An arginine on a helix near the target's N terminus met the starting nanobody in two ways at once, pairing its charge with a glutamate while lying against a tryptophan. The target was a MerR family transcriptional regulator from the Terrabacteria group.

Target sequence: MRIGEVAARAGVSVRSLRYYEEQGLLRSTRNPGGQRRYPDGAVDRVGLIQQLYASGLPSRAVREILPFADSGEVSPELLDLLVAERDRLDRRLAELQDVRDRLDRCIGEAHGQVPRDH

Starting nanobody: EVQLVESGGRLVRTGGSLRLSCAASGDIRNIYIMGWFRQAPGKEREVVAEILIQINNIWHADFVKGRFTISRDNAKNTVYLQMNSLKPEDTAVYYCAAKPQGLLRYSKYHWGQGTQVTVSS

Here is the predicted structure of the unmutated complex.
Amino acid sequence: MRIGEVAARAGVSVRSLRYYEEQGLLRSTRNPGGQRRYPDGAVDRVGLIQQLYASGLPSRAVREILPFADSGEVSPELLDLLVAERDRLDRRLAELQDVRDRLDRCIGEAHGQVPRDH
Amino acid sequence: EVQLVESGGRLVRTGGSLRLSCAASGDIRNIYIMGWFRQAPGKEREVVAEILIQINNIWHADFVKGRFTISRDNAKNTVYLQMNSLKPEDTAVYYCAAKPQGLLRYSKYHWGQGTQVTVSS
């Protein structure tokens, strides 16, 4: 398949496909005319990459997961990787919540010190 | 699990039109793709058209482009295939297909039972 056909069917831009190749997530070959060609499974591969990104996984985690997706087997290594990413996200959420809570307290203090008149 | 029920397949004359519908029920919250495939006698099943549900991306295979149109009714969880300018080579069993979101591996299509479309000379 040509890059434009993959993009159209997978619902992504050509620029996204080039980015996935640069990240090592997607592979292509070149024909004698220098044009990129993709195997028949490329649309499914792109769909999986998009689903993993939509689930909040960063590119490095996506790159580590994809080899296990190809095998079709859930291994203890894959489970540990997924748990680690979930735990990382939980820590970030807790940090952001702490920041928000501190700001709420600052807002409350500022309200009590705002001049009413004069 | 997703359940898919196709309807609308029948005998039509060359140049005629037909509208297929597919109602999805069951565990439909995670459906990522809905689409239509067909299988003619002695041939492999082939994709006709797909919708990526989340972004409403519509795609049609080249051999039906300009003649067939896939559409969706969000309120009824139903997809349609409007088939115009039908030709004898469009004769096939038409299957509704749905693919749920898969995080660990490629999801597989869930299939309906199929509906026969026959285009006579």
């Amino acid at each position: 398949m040509r890059i434009g056909e993959v993009a159209a069917r997978a619902g992504v831009s050509v620029r996204s496909l080039r980015y996935y190749e640069e990240q090592g997530l997607l592979r292509s070959t070149r024909n004698p005319g220098g044009q990129r060609r993709y195997p028949d499974g490329a649309v499914d591969r792109v769909g999986l990459i998009q689903q993993l990104y939509a689930s909040g996984l960063p590119s490095r985690a996506v790159r580590e997961i994809l080899p296990f997706a190809d095998s079709g087997e859930v291994s203890p290594e894959l489970l540990d990787l997924l748990v680690a990413e979930r735990d990382r996200l939980d820590r970030r959420l807790a940090e952001l919540q702490d920041v928000r809570d501190r700001l709420d307290r600052c807002i409350g203090e500022a309200h009590g010190q705002v001049p009413r008149d004069h | 699990e997703v359940q898919l029920v196709e309807s609308g397949g029948r005998l039509v004359r060359t140049g005629g039109s037909l509208r297929l519908s597919c109602a999805a029920s069951g565990d439909i919250r995670n459906i990522y793709i809905m689409g239509w495939f067909r299988q003619a006698p002695g041939k492999e099943r082939e994709v006709v058209a797909e919708i990526l549900i989340q972004i409403n991306n519509i795609w049609h295979a080249d051999f039906v482009k300009g003649r067939f149109t896939i559409s969706r009714d969000n309120a009824k969880n139903t997809v349609y295939l409007q088939m115009n300018s039908l030709k004898p080579e469009d004769t096939a069993v038409y299957y509704c297909a749905a693919k749920p979101q898969g995080l660990l591996r490629y999801s597989k299509y869930h299939w309906g039972q199929g509906t026969q479309v026959t285009v006579s000379s």

That arginine, target Arg9, faced the binder's CDR2, while CDR3 reached across a mostly helical surface that included target Asp44, Leu48, Gln51 and Leu82. Numbering is sequential along each chain and follows no antibody scheme. All structures and outcomes here were computed, and only experiments could confirm them. Each trial mutated the best design so far, the incumbent, and was compared with it.

## Trial 1: Positions 59 and 99

Trp59Glu/Lys99Met ranked lower than the starting design. Binder Trp59 had rested on target Ala8 and Arg9, and Lys99 had formed a salt bridge with target Asp44. The variant could not be placed reliably on the target. Losing either the broad aromatic surface or the charge pair could have been responsible.

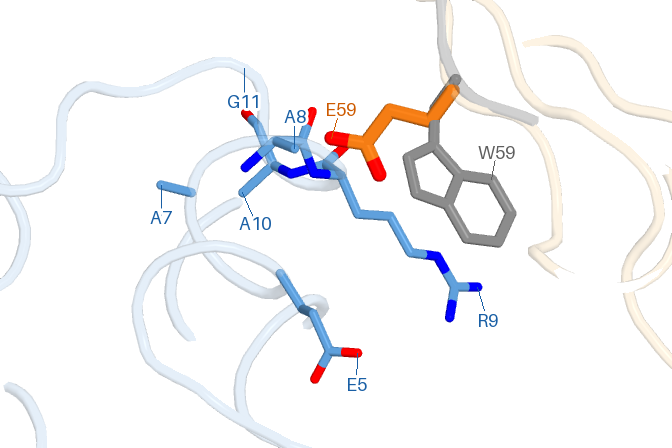
Trp59Glu overlaid on the earlier pose near target Ala8 and Arg9, with the old side chain gray, the new one orange and target residues blue. The close-ups each come from a single predicted structure, whose polar contacts are dashed; the text follows the consensus of the predictions, so the two can differ.

## Trial 2: Positions 100 and 106

Pro100Leu/Tyr106Pro ranked about level, so the incumbent stayed. Tyr106 had lain against target Asp44, Arg45 and Leu48, whereas proline only grazed target Ala69. Position 100 lost its faint touch on target Gln51, and binder Tyr32 also left that residue. The contacts did not explain why these losses cost so little.

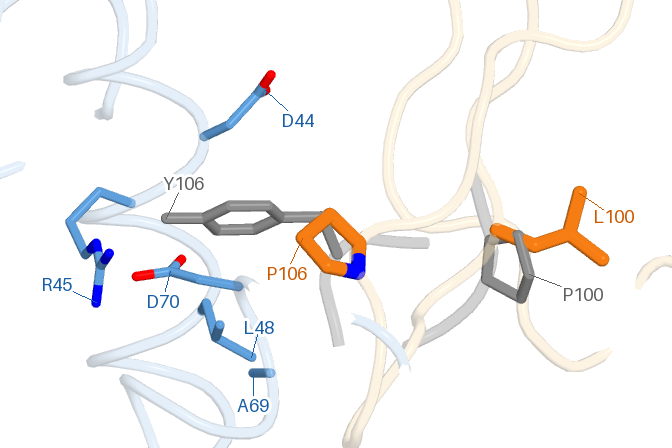
Tyr106Pro and Pro100Leu, with target Asp44, Arg45, Leu48 and Ala69.

## Trial 3: Positions 57 and 59

With Asn57Ile/Trp59Phe, the design ranked lower. Asn57 had hydrogen-bonded to the backbone of target Ala8 and sat against target Gly11, beside the patch covered by binder Trp59. No dependable complex emerged. An isoleucine side chain cannot make that bond, and phenylalanine covers less area than tryptophan, so both may have contributed.

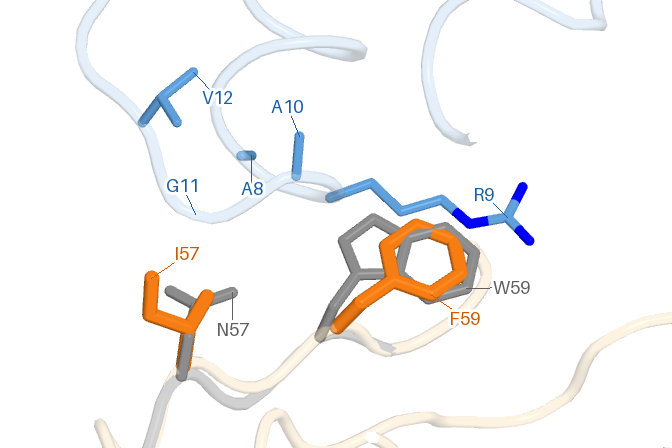
Asn57Ile/Trp59Phe superimposed on the earlier pose, beside target Ala8, Arg9 and Gly11.

## Trial 4: Positions 102 and 104

Gly102Val/Leu104Asn ranked below the incumbent. The Gly102 backbone had hydrogen-bonded to target Gln51, and Leu104 had nestled against target Leu78 and Leu82. The new arrangement was uncertain, but a polar amide would plausibly suit those leucines poorly, and a branched valine might have altered the loop's shape.

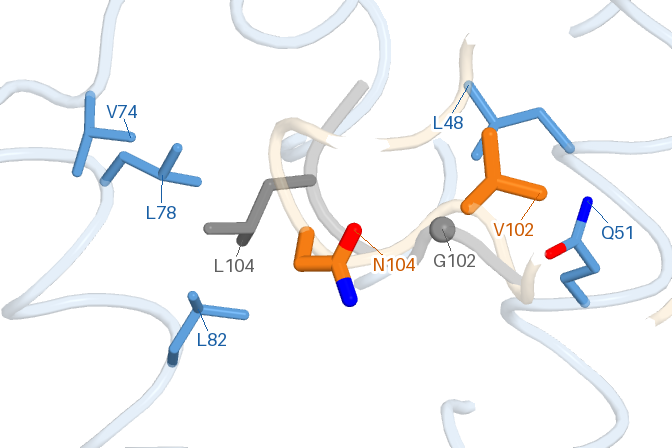
Leu104Asn and Gly102Val laid onto the earlier pose, near target Gln51, Leu78 and Leu82.

## Trial 5: Positions 102 and 106

The pair Gly102Ala/Tyr106Asp ranked lower. It altered both the glycine bonded to target Gln51 and the ring covering target Asp44, Arg45 and Leu48, and left the binding geometry unresolved. Since proline had been tolerated at 106, one possible cause was the new negative charge near target Asp44 and Asp70.

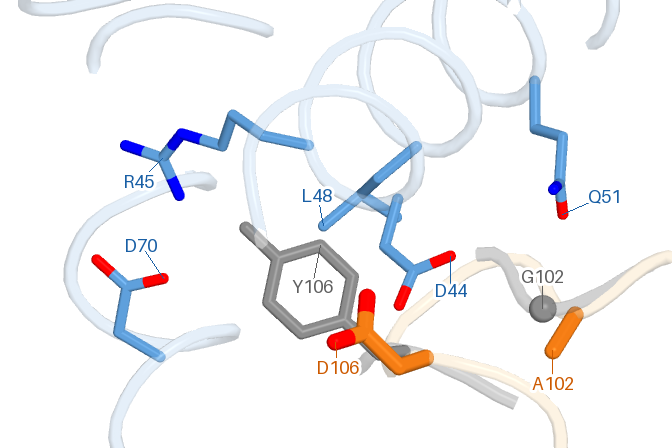
Tyr106Asp and Gly102Ala, with target Asp44, Arg45, Gln51 and Asp70.

## Trial 6: Positions 57 and 101

Asn57Ala/Gln101Asn came out lower in the ranking. Alanine removed the amide that had bonded to the backbone of target Ala8, while asparagine shortened the side chain that had leaned on target Gln51. Both may have fallen short of their partners, though there was no trustworthy structure to confirm it.

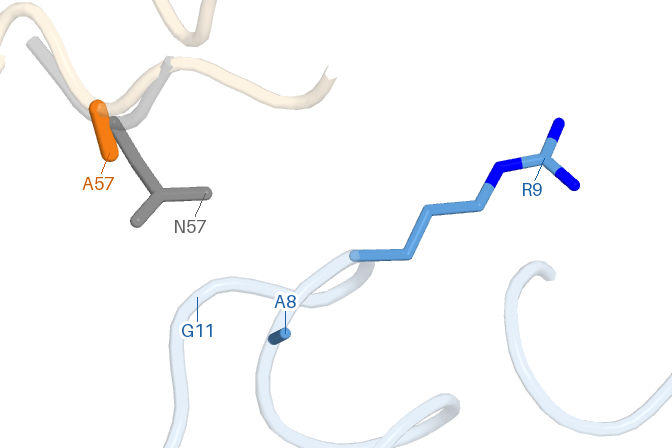
Asn57Ala overlaid on the earlier pose, next to target Ala8, Arg9 and Gly11.

## Trial 7: Positions 102 and 103

A lower rank followed Gly102Glu/Leu103His. In the incumbent, Gly102 had bonded to target Gln51 and Leu103 had made a hydrophobic contact with target Leu52. The variant's placement was unclear. Bringing polar groups toward a leucine surface may have cost them their water without offering partners in return.

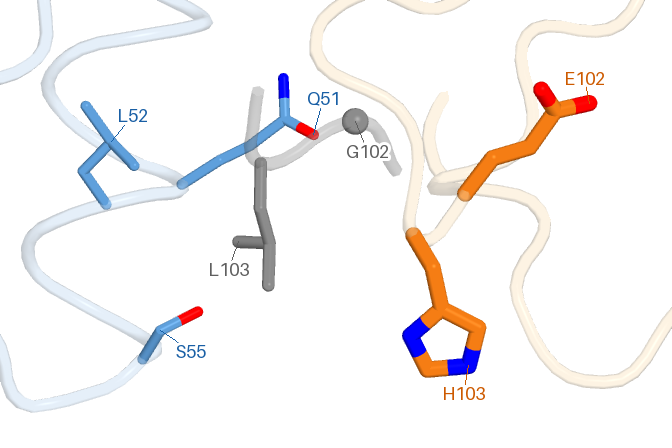
Leu103His and Gly102Glu set onto the earlier pose, with target Gln51, Leu52 and Ser55.

## Trial 8: Positions 59 and 102

Trp59Asp/Gly102Val ranked lower. The original residues had engaged target Ala8, Arg9 and Gln51, and their replacements could not be positioned with confidence. Together with the first trial, this hinted that an acid near target Arg9 was a poor substitute for tryptophan packing, although neither trial changed position 59 alone.

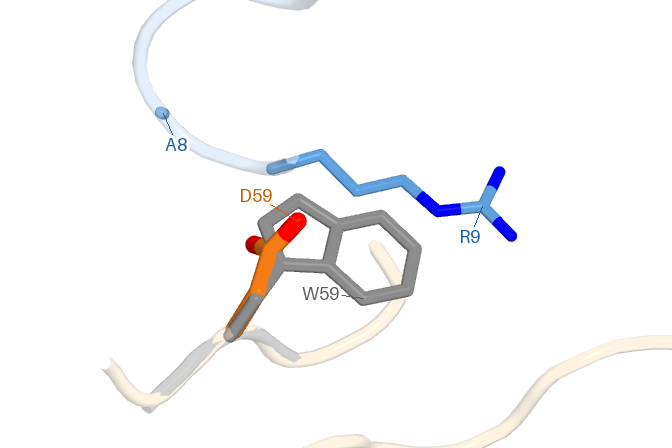
Trp59Asp superimposed on the earlier pose, beside target Ala8 and Arg9.

## Trial 9: Positions 52 and 106

Leu52Asn/Tyr106Pro ranked higher, and both mutations were carried forward. The binder's Leu52 had only brushed target Arg9 and Ala10, and Asn52 made no lasting contact. Pro106 again exchanged the tyrosine's packing for a light touch on target Ala69. Comparison with trial 2 pointed tentatively to Asn52, but the contacts offered no reason for the gain.

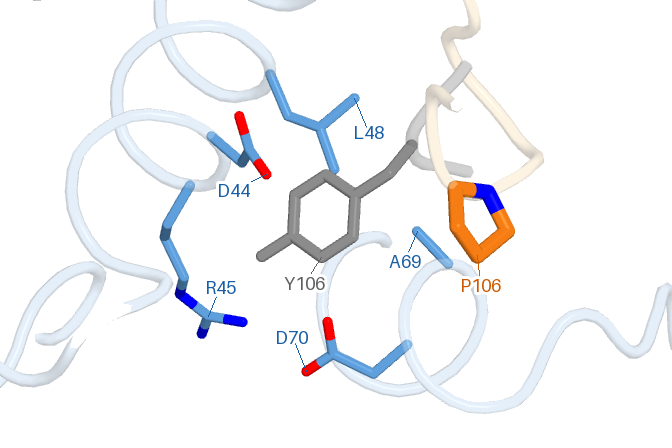
Tyr106Pro among target Asp44, Arg45, Leu48, Ala69 and Asp70.

## Trial 10: Positions 100 and 108

Pro100Asn/Lys108Pro left the rank essentially unchanged and was not kept. Neither position held a stable contact with the target before or after, which fitted the neutral result.

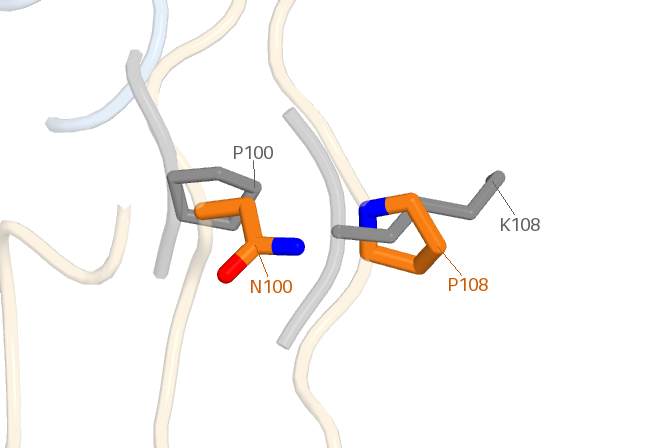
Pro100Asn/Lys108Pro, with no target residue near enough to draw.

## Trial 11: Positions 100 and 103

Pro100Leu/Leu103Pro ranked lower than the incumbent. Leu103 had by now settled against target Gln51, while Pro100 had no consistent partner. The variant gave no reliable complex. Proline restricts the backbone, so moving it along CDR3 may have disturbed a loop that already carried Pro106.

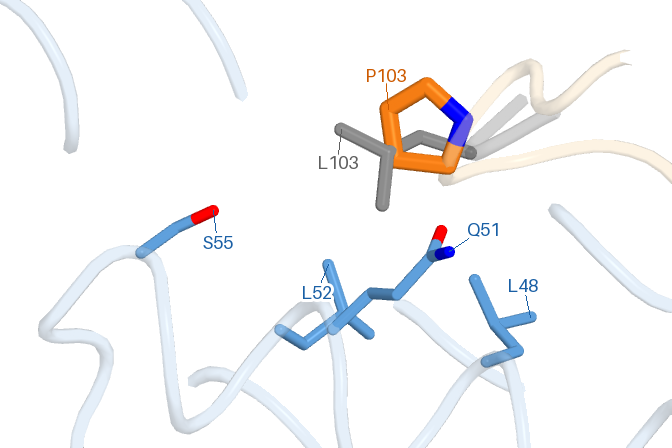
Leu103Pro near target Leu48, Gln51, Leu52 and Ser55.

## Trial 12: Positions 102 and 106

Gly102Arg/Pro106Tyr ranked higher and became the incumbent. The returning tyrosine spread over target Asp44, Arg45, Leu48, Ala69 and Asp70, and hydrogen-bonded to Arg45 and Asp70. A ring with a polar tip suits such a mixed surface, which proline had hardly reached.

Arg102 gave up the backbone bond to target Gln51 and only skimmed target Leu48, while binder Gln101 gained a hydrogen bond to Gln51. The contacts suggested that tyrosine drove the gain, though it was not tested alone. Glycine at 102 was evidently replaceable.

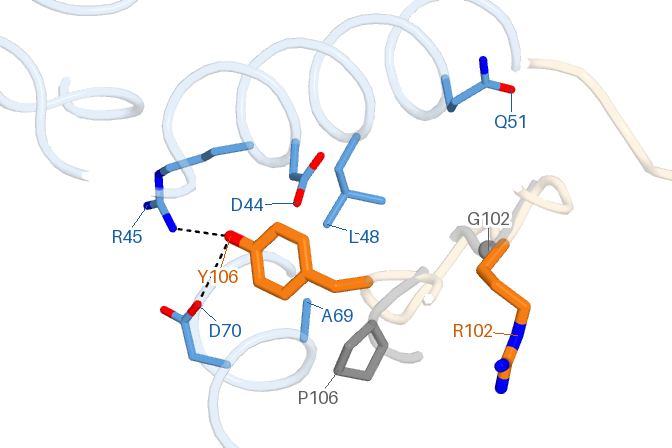
Pro106Tyr and Gly102Arg, with target Arg45, Leu48, Gln51 and Asp70.

## Trial 13: Positions 103 and 106

Leu103Glu/Tyr106Pro ranked far lower. Proline kept contact with target Ala69 but lost the tyrosine's other packing and its hydrogen bonds, and binder Ile55 came away from target Gly11. Glu103, like the leucine before it, made only glancing contacts, but it put a charge near target Leu48 and Leu52. Both changes plausibly hurt.

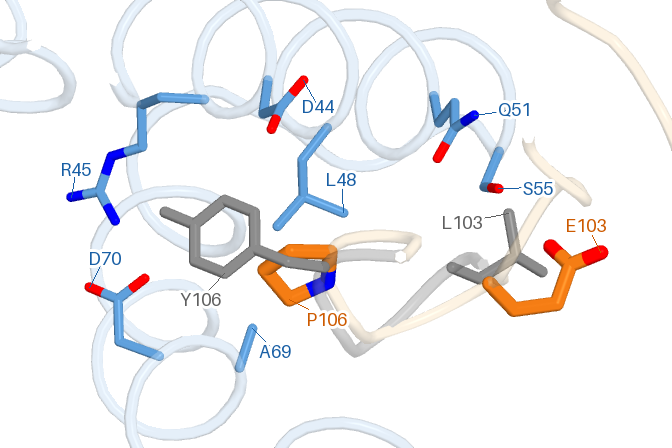
Tyr106Pro and Leu103Glu, with target Arg45, Leu48, Gln51 and Ala69.

## Trial 14: Positions 54 and 106

Gln54Ser/Tyr106Pro also ranked far below the incumbent. Gln54 had hydrogen-bonded to target Gln51, whereas the shorter serine found no regular partner, and Pro106 scarcely reached target Ala69. Closer packing of binder Leu103 on target Gln51 did not compensate. Loss of the tyrosine, shared with the previous trial, was the likeliest common cause.

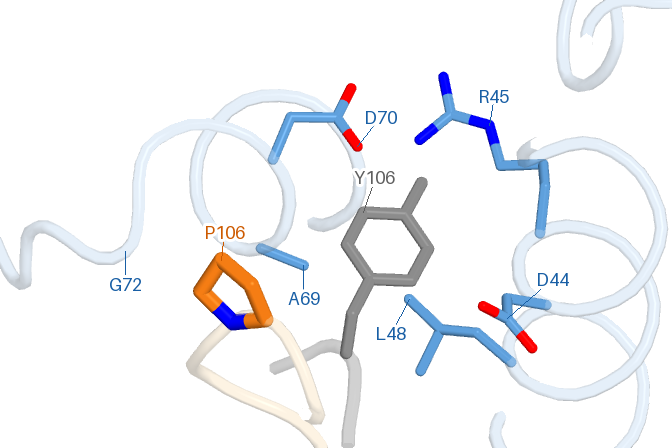
Tyr106Pro beside target Asp44, Arg45, Leu48, Ala69 and Gly72.

## Trial 15: Positions 100 and 103

With Pro100Glu/Leu103Pro the design ranked higher, and both mutations were kept. Neither new residue contacted the target steadily, and the old ones had offered little. Elsewhere, binder Leu104 gained packing against target Ile65, and Tyr106 gained a backbone-to-backbone hydrogen bond with target Ala69 while losing its bond to target Asp70.

The benefit therefore seemed to come through loop shape. Leu103Pro had been part of a lower-ranked variant in trial 11, with different residues at 100, 102 and 106, so its effect probably depended on its neighbors.

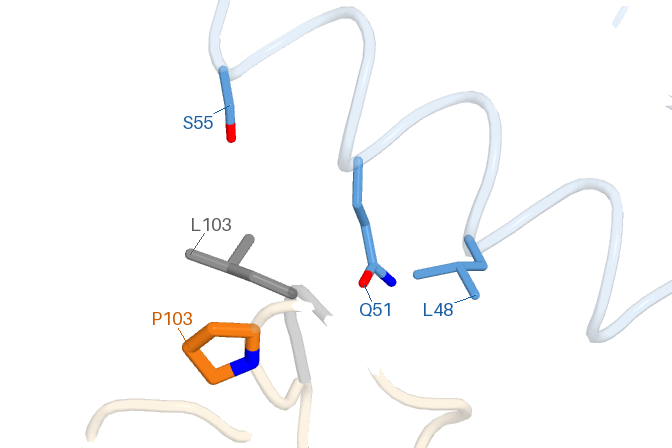
Leu103Pro with target Leu48, Gln51 and Ser55.

## Trial 16: Positions 100 and 106

Glu100Phe/Tyr106Pro sent the design far lower in the ranking. Position 100 still had no persistent contact. Pro106 sat against target Leu48 and Ala69 but lost the hydrogen bonds to target Arg45 and Ala69, and proline has neither a hydroxyl nor a backbone NH to offer. Binder Leu104 also left target Ile65, and a new bond from binder Tyr109 to target Arg9 did not make up the difference.

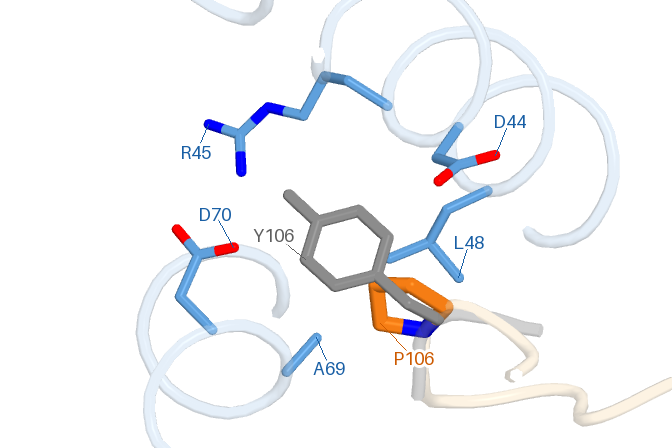
Tyr106Pro with target Asp44, Arg45, Leu48, Ala69 and Asp70.

## The resulting design

The best design came from trial 15. It carried Leu52Asn/Pro100Glu/Gly102Arg/Leu103Pro, ranked far higher than the start and had a confidently predicted interface.

Final nanobody: EVQLVESGGRLVRTGGSLRLSCAASGDIRNIYIMGWFRQAPGKEREVVAEINIQINNIWHADFVKGRFTISRDNAKNTVYLQMNSLKPEDTAVYYCAAKEQRPLRYSKYHWGQGTQVTVSS

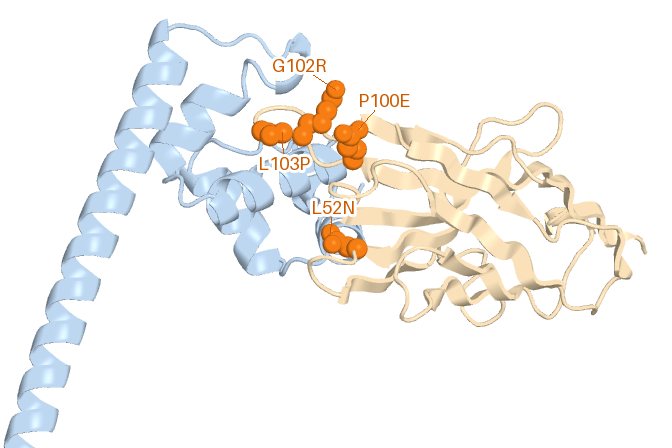
The whole final complex, with the target pale blue, the binder pale orange and side chains that differ from the start as orange spheres.

## What the predictions favored

Around target Ala8, Arg9 and Gly11, the predictions favored keeping a large aromatic at binder position 59 and a backbone-bonding amide at 57. The final model also retained salt bridges from binder Glu50 to target Arg9 and from binder Lys99 to target Asp44, while binder Tyr32 and Gln101 engaged target Gln51.

In CDR3, they favored a hydrophobic Leu104 against target Ile65 and Leu82, and Tyr106 for combined packing and hydrogen bonding around target Arg45, Leu48 and Ala69. The retained mutations made little direct contact and may have helped by positioning these residues.

Changes to avoid included acids at 59 or 106, nonpolar replacements at 57 and asparagine at 104, with the caution that each was tested alongside another mutation. Proline at 106 was tolerated early, but every variant that introduced it after the tyrosine had gained its hydrogen bonds ranked far lower.